# Fitting a helical minibinder to an NTF2 family protein

The surface covered by this binder is mostly β-sheet, with valines, leucines, an isoleucine and a tryptophan lying among polar and charged side chains. It belongs to a nuclear transport factor 2 (NTF2) family protein from Actinomycetota. The starting design, a 91-residue minibinder, lay across it with its first two helices.

Target sequence: MSEELQRIEEEWAAAVAASDVQAAGRILADDFVLTSSGGVSEHMPRDEWLAALTALDTRSLECADVYARELGDVAVVRARLRWEATMGDRDLSGEYLVADVFQRDGGRWKAAWRISTRLP

Starting binder: MEEDEEEAEEELEEFVEEFIEQFKRLSKRLSEEAISELIKAFVESFKYNPDEVEEVLEEEGGDDEIGREVLRELRRLKGSSSSSSSEASFI

Folding the sequences together gives this model.
Amino acid sequence: MSEELQRIEEEWAAAVAASDVQAAGRILADDFVLTSSGGVSEHMPRDEWLAALTALDTRSLECADVYARELGDVAVVRARLRWEATMGDRDLSGEYLVADVFQRDGGRWKAAWRISTRLP
Amino acid sequence: MEEDEEEAEEELEEFVEEFIEQFKRLSKRLSEEAISELIKAFVESFKYNPDEVEEVLEEEGGDDEIGREVLRELRRLKGSSSSSSSEASFI
């Protein structure tokens, strides 16, 4: 069970690194929101996030220290991301701490909320 | 510089407001145990000074049960880490 969520987090990171909008979209719930304190926006709904993926030049995104707590039809996952990326002239590279809320939908985990905090 | 500090304060307030809003969106789908685990996970994920987060939560979270639960859990976590000086534990 925790292995499934770790695999999903790794698939999500790989989709970002490949700019694979369809793969990322399959992971996100319809009502997904990104809340970010050091990124582009404090509130980014699903379709805005997916559109932004095509504007990113991600050279690498590594997912580490994945810790998942499955709580029935909801799971909370924490991870550390090391991201090497730019968007135009903006350098977004750094380490980020994420907390993700997943909800089970039709037997599959879908991400409903990611909280992302850029580390110093 | 005063403008940099003012921007940081506004960013924290906006982040906390957004966190509470999204938490409220999801809370009706959750058991009490799940809510407690989510609050613990999110409090541990804050990069900000816990005292500053507490002040914002007192102002924003006092209006409803969810905000009060987040505040209660933050205070519990601050109390349980009474000794250490190693600050990396918030990351």

A script chose the mutations, and each variant was compared with the parent, meaning the best design up to that point. All structures and binding outcomes here are predictions from modelled complexes, not measurements. Mutations always refer to the binder.

## 1. E11→D, F19→Y, R29→E, E44→A

In helix 1, E11 grazed target G38 and E42, F19 rested on target W113 and I115, and R29 hydrogen-bonded to target Q103. In helix 2, E44 formed a salt bridge with target R78.

This binder was predicted to fall far short of the parent and had no reliable pose. A hydroxyl on a greasy patch or the loss of polar partners could each be responsible.

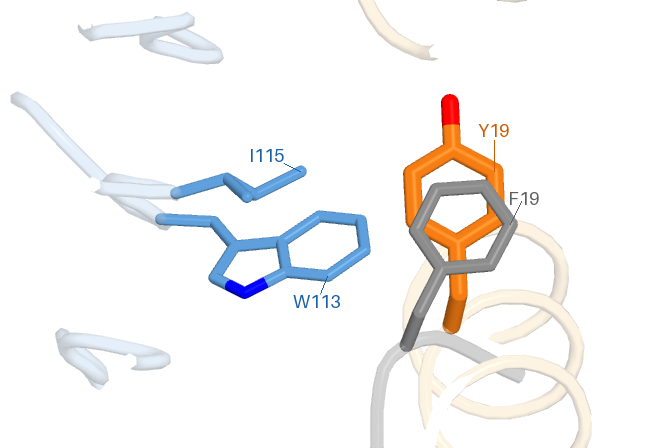
F19→Y beside target W113 and I115, with the old side chain gray, the new one orange and target residues blue. In every panel, a dashed line is a polar contact in that particular model; the discussion ignores those that don't recur across predictions.

## 2. E11→P, L38→P

E11 lightly touched the target, while L38 in helix 2 sat against target V76 and V101.

With both prolines introduced, the modelled complex was much weaker, and its geometry was uncertain. Proline lacks the backbone NH that a helix needs, so both binding helices may have been disrupted.

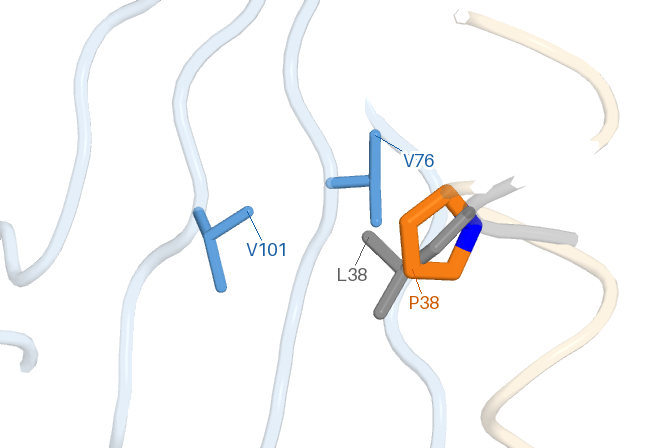
L38→P laid onto the parent's pose, near target V76 and V101.

## 3. F15→L, E18→Q, E37→D, F42→Y

F15 covered target T35, S36, S37 and I115, and E18 hydrogen-bonded to target T35 and H43. E37 paired with target R69, while binder F42 had no steady contact.

The prediction was for much looser binding, with no dependable pose. Conservative as these swaps look, they alter shape, charge or reach on both helices, and their effects could not be separated.

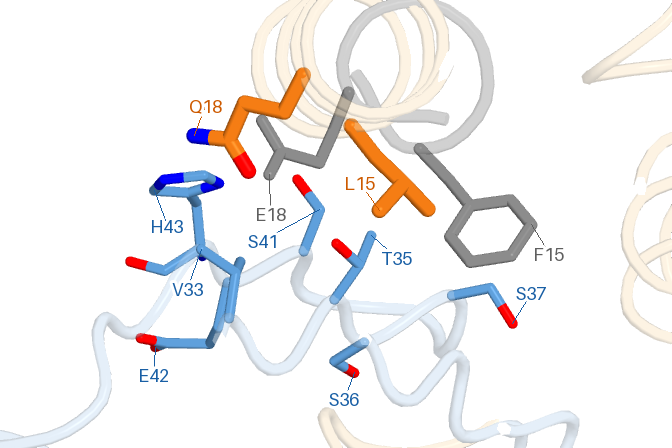
F15→L and E18→Q near target T35, S36, S37, E42 and H43.

## 4. F19→L, I91→V

F19 spanned target W113 and I115. I91, the binder's terminal residue, had no lasting partner.

The variant was predicted to underperform the parent. L19 kept target W113 but lost I115, and V91 still made no steady contact. Leucine was probably too small to replace the ring.

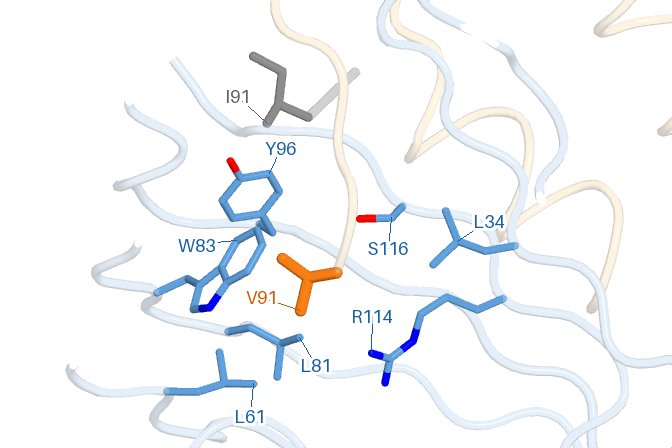
I91→V near target W83, Y96 and R114, with the old binder laid onto the new pose.

## 5. E14→R, F15→T

Binder E14 sat close to the like-charged target E42. Its neighbor F15 lay over target T35 to S37 and I115.

Together these mutations gave a weaker predicted complex. R14 formed a salt bridge with target E42, but T15 only brushed S37, and binder E18 lost its hydrogen bond to target H43. Removing the ring likely cost more than the charge pair returned.

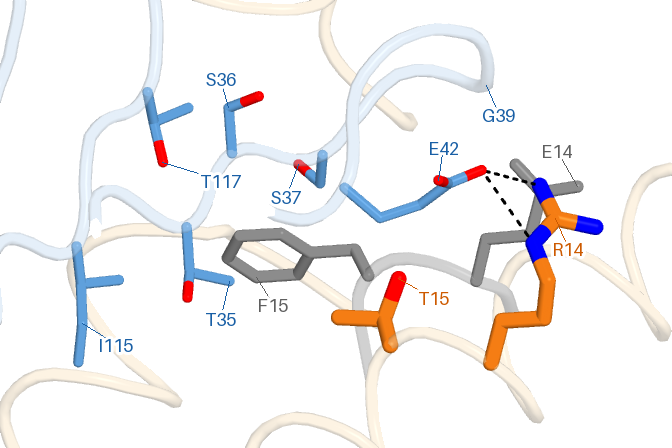
F15→T and E14→R near target T35, S37, E42 and I115.

## 6. S45→Q, F90→M

S45 in helix 2 hardly reached target L97 and T117. F90, in the tail, had no steady contact.

The model favored tighter binding, and this variant became the parent. Q45 packed against target L97 and T117 and hydrogen-bonded to the backbone of L97 and I115, although the bridge from binder E44 to target R78 disappeared. With M90 also unengaged, glutamine's longer reach is the likelier explanation.

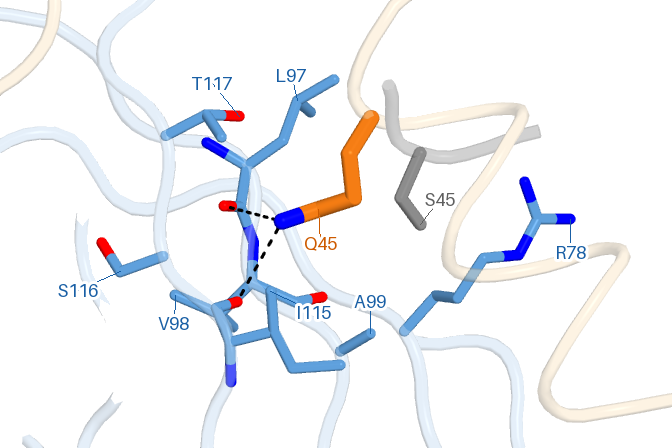
S45→Q among target L97, I115 and T117.

## 7. E14→R, L38→I

E14 still faced target E42, acid against acid. In this parent, L38 touched target V101 and W113.

The new binder was predicted to outbind the parent, and both mutations were carried forward. R14 bridged to target E42, this time with F15 intact, and I38 settled on target V76 and V101. Turning repulsion into attraction plausibly helped, though the branched isoleucine may also have contributed.

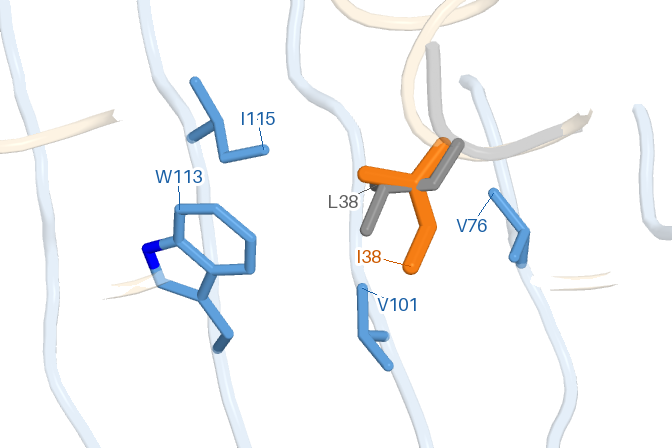
L38→I near target V76, V101 and W113.

## 8. E11→Q, R14→K, F42→I, Q45→N

E11 skimmed the target loop around G38, and R14 paired with target E42. Binder F42 now leaned on target I115, while Q45 bonded to the backbone of target L97 and I115.

The computed complex became much weaker. Q11 and K14 had no steady partners, I42 scarcely met target I115, and N45 exchanged glutamine's hydrogen bonds for a backbone bond involving target T117. Binder F15 also lost much of its packing. Shorter side chains may have loosened several parts of the interface at once.

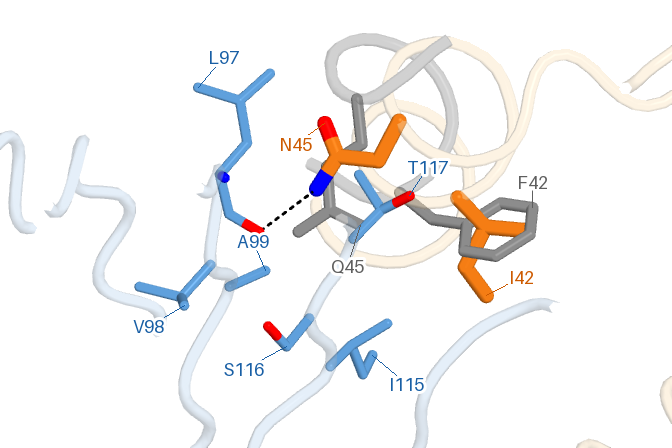
Q45→N and F42→I near target L97, I115 and T117.

## 9. E11→D, F15→E

E11 was marginal to the interface, whereas F15 contacted target T35 to S37, I115 and T117.

Predicted binding was far looser. Neither new residue held a steady contact. A carboxylate is costly to bury and offers no broad face for packing, which probably made it a poor substitute for the ring.

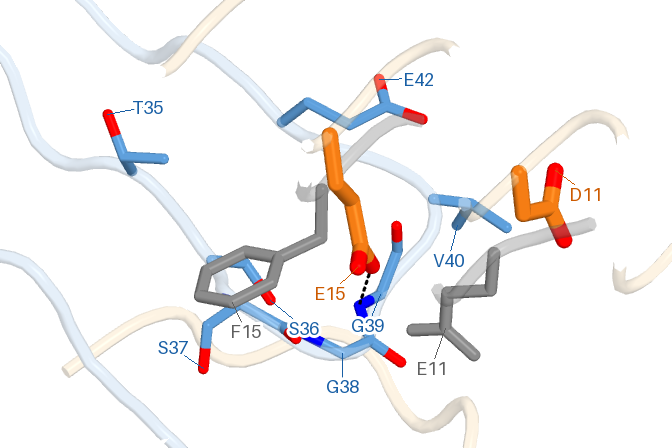
F15→E and E11→D near target T35, S37, G38 and E42.

## 10. V43→A, S89→N

Neither V43 in helix 2 nor S89 in the tail touched the target consistently.

The variant was predicted to bind less well than the parent. Both positions stayed off the interface, and binder Q45 even gained a hydrogen bond to target T117. The contacts do not explain this result.

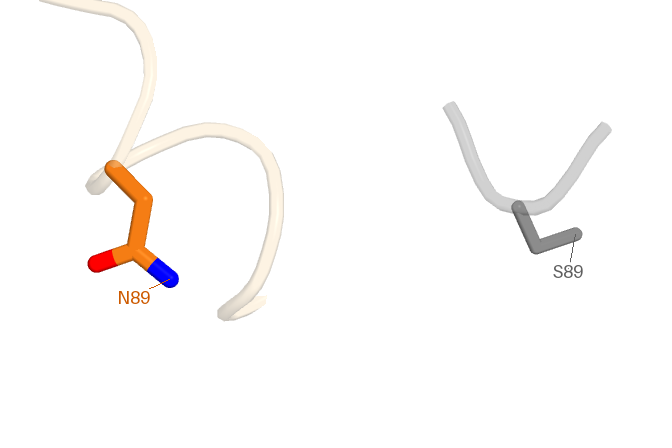
S89→N with the old binder laid onto the new pose and no target residue close enough to draw.

## 11. F19→R, F46→Y

F19 lay on target W113 and I115, and binder F46 touched target T117.

With these substitutions, the predicted complex was far weaker and could not be placed with confidence. Arginine probably brought an unpaired charge onto the hydrophobic patch, though the tyrosine's role remained unknown.

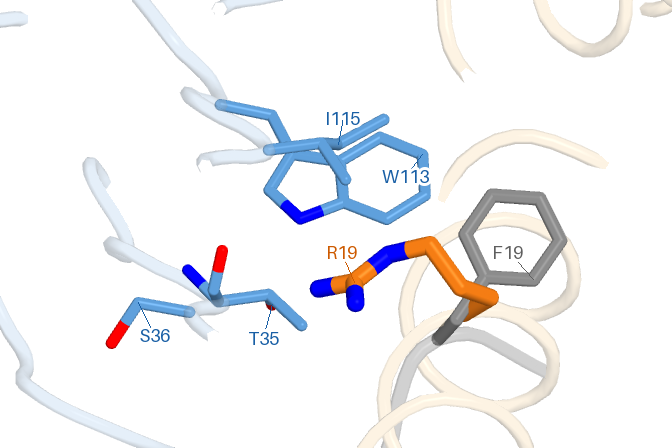
F19→R laid onto the parent's pose, near target W113 and I115.

## 12. F19→N, Q22→T

F19 and Q22, a helical turn apart, shared target W113. F19 also reached target I115, and Q22 reached V33.

The model pointed to much looser binding and gave no trustworthy pose. Small polar replacements would leave this patch poorly covered, in keeping with the earlier results at position 19.

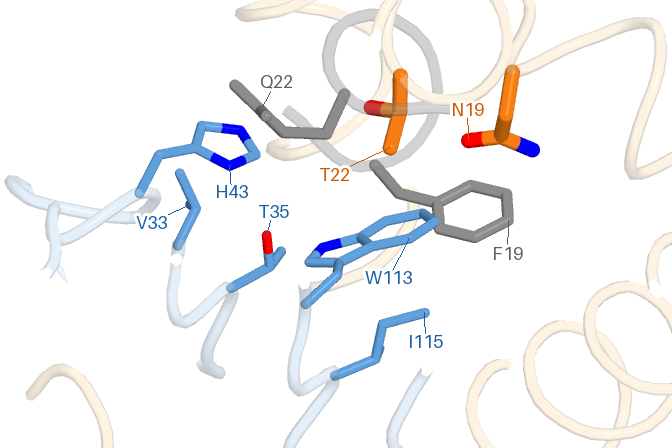
Q22→T and F19→N near target V33, W113 and I115.

## 13. E11→N, E18→N, Q22→G, S80→G

E11 grazed the target's G38 loop. E18 touched target T35 and E42 and hydrogen-bonded to H43, Q22 lay on target V33 and W113, and S80 in helix 4 had no steady contact.

This binder was expected to underperform the parent. N11 met target G38, N18 kept only packing against H43, and G22 barely reached H43 and W113. Glycine removes the side chain and tends to destabilize helices, so the glycines are plausible suspects.

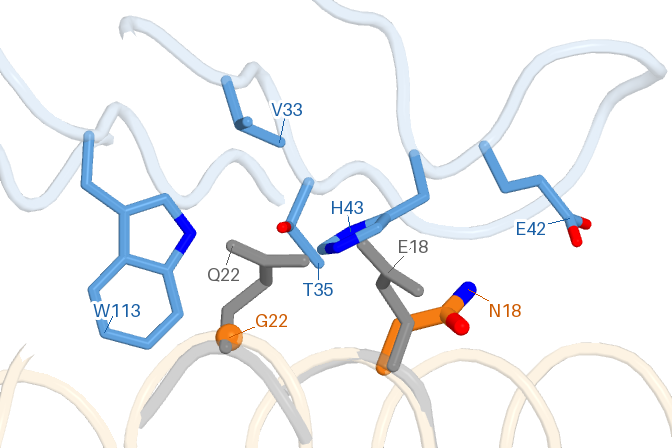
E18→N and Q22→G near target V33, T35, H43 and W113.

## 14. R29→H, K40→Q, A41→W, Y48→L

R29 bridged to target D31 and hydrogen-bonded to Q103. K40 brushed target R78, A41 packed against it, and Y48 touched target L119.

The modelled complex was weaker after these changes. W41 spread over target R78, L97 to A99 and I115, but binder Q45 lost its hydrogen bonds to the target backbone. H29 merely touched target Q103, and Q40 and L48 were disengaged. The bulky tryptophan may have crowded out the glutamine.

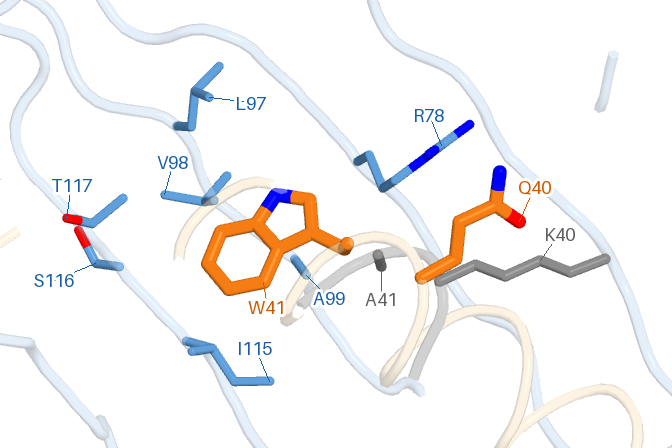
A41→W and K40→Q near target R78, L97, A99 and I115.

## 15. R29→D, E33→W

R29 paired with target D31 and Q103. E33, in helix 2, formed a salt bridge with target R69 and touched L71.

Binding was predicted to be much looser. D29 kept a hydrogen bond to target Q103, and W33 lay across target R69 to L71 and V74 to V76, but both salt bridges were gone. Binder Q45 also lost packing. The added surface apparently could not make up for these losses.

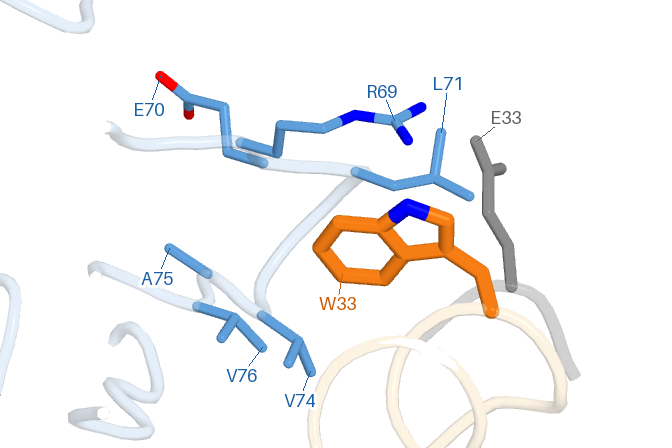
E33→W against target R69, L71, V74 and V76.

## 16. F15→V, R25→Y, E33→Q, E37→K

F15 covered the target strand around S36, and R25 bridged to target D31. E33 and E37 both paired with target R69, and E37 with R78 too.

The variant was predicted to trail the parent by a wide margin, with no convincing pose. It shrank the ring, removed charge partners and put lysine where arginines had been the neighbors, any of which could have hurt.

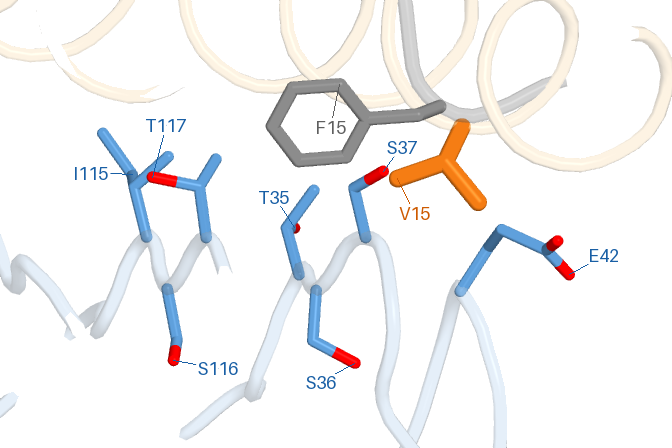
F15→V laid onto the parent's pose, near target T35, S36, S37 and I115.

## 17. E18→R, E37→Q

E18 hydrogen-bonded to target H43 and touched T35 and E42. E37 bridged to target R69 and R78 while resting on L71 and V76.

The predicted complex was about as tight as before, and the parent was retained. In a shifted pose, R18 touched target H43, and Q37 kept its packing without the salt bridges. Those bridges may be dispensable, unless R18 or the shift compensated.

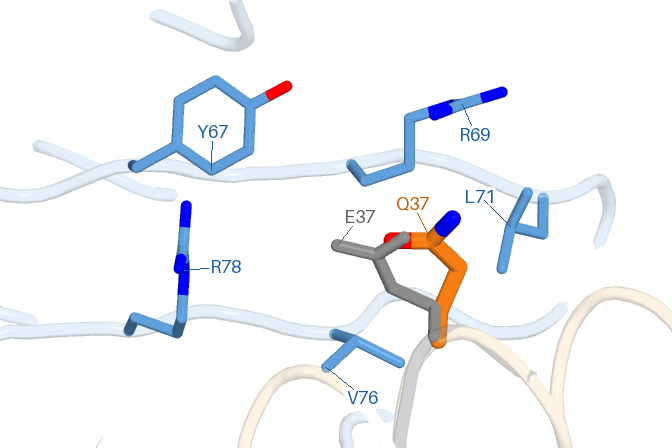
E37→Q near target R69, L71, V76 and R78.

## 18. F15→L, E44→K

F15 lay across target T35 to S37, I115 and T117, while E44 only grazed target R78 and L97.

The model suggested looser binding. The pose moved, L15 touched only target E42, and K44 sat near the like-charged target R78. Lost ring packing and new repulsion may both have contributed.

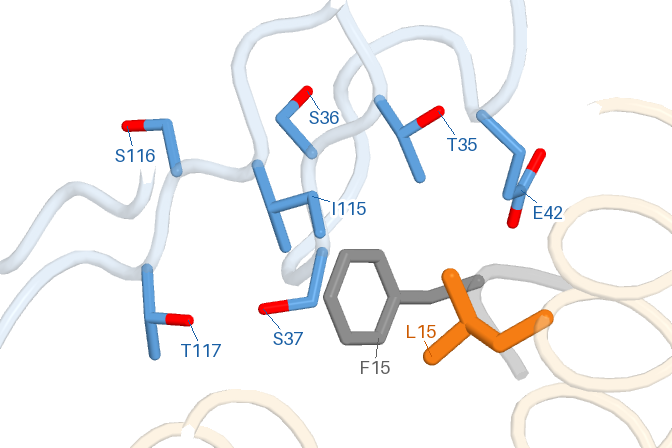
F15→L near target T35, S37, E42 and I115.

## 19. E18→N, Q22→N, S84→L, S85→N

E18 contacted target T35, E42 and H43, and Q22 contacted target V33 and W113. S84 and S85 in helix 4 had no steady partners.

This binder was predicted to outbind the parent and replaced it. N18 kept target H43, N22 kept W113, and binder Q45 gained a hydrogen bond to target T117. L84 and N85 stayed off the interface. Removing an acid near target E42 may have helped, but N18 also appeared in variant 13, and the contacts do not clearly explain the gain.

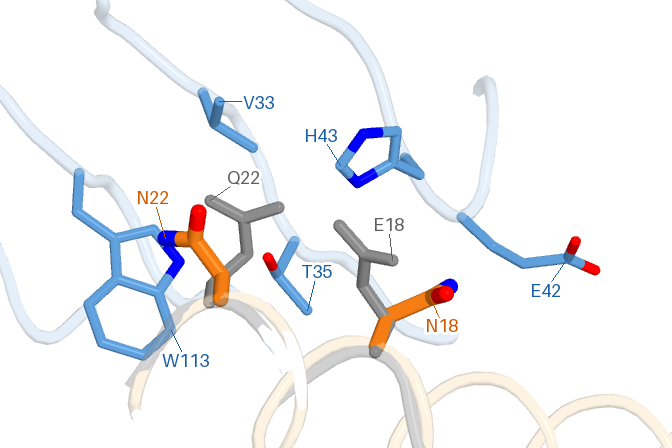
E18→N and Q22→N near target V33, E42, H43 and W113.

## What this target wants from a binder

Variant 19 was the best overall, with a confidently modelled interface and far stronger predicted binding than the start. It carried E14→R, E18→N, Q22→N, L38→I, S45→Q, S84→L, S85→N and F90→M.

Final binder: MEEDEEEAEEELERFVENFIENFKRLSKRLSEEAISEIIKAFVEQFKYNPDEVEEVLEEEGGDDEIGREVLRELRRLKGSSSSLNSEASMI

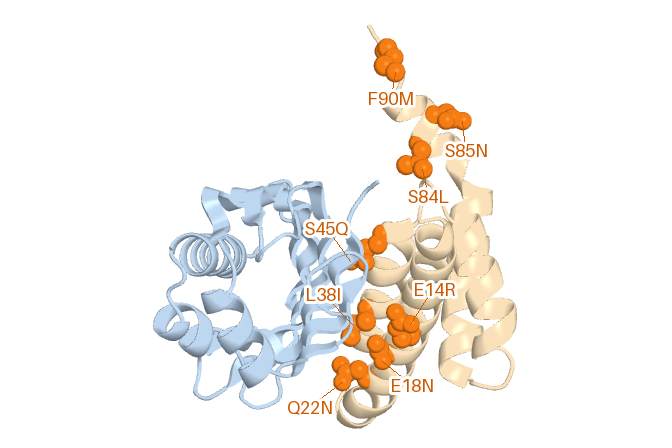
The final complex, with the target pale blue, the binder pale orange and side chains that differ from the start as orange spheres.

The predictions favor phenylalanine at binder position 15, over target T35 to S37, and at 19, on target W113 and I115. Every variant replacing either ring fared worse, although each also carried other mutations. F23 and L26 add cover on target W113, and isoleucine at 38 suits target V101. At 45, the models favor glutamine, which is long enough to hydrogen-bond to the target backbone at L97 and I115.

Around that core, the favored design matches charges: R14 with target E42, R25 and R29 with target D31, and E33 and E37 with target R69 and R78. Position 37 tolerated neutral glutamine in one combination, and 18 and 22 accepted asparagine together.

The predictions argue against proline or glycine in the binding helices, smaller or polar replacements for the two rings, and lysine near the target's arginines. They also discourage tryptophan at 33 or 41, where a wider footprint came with the loss of existing polar bonds.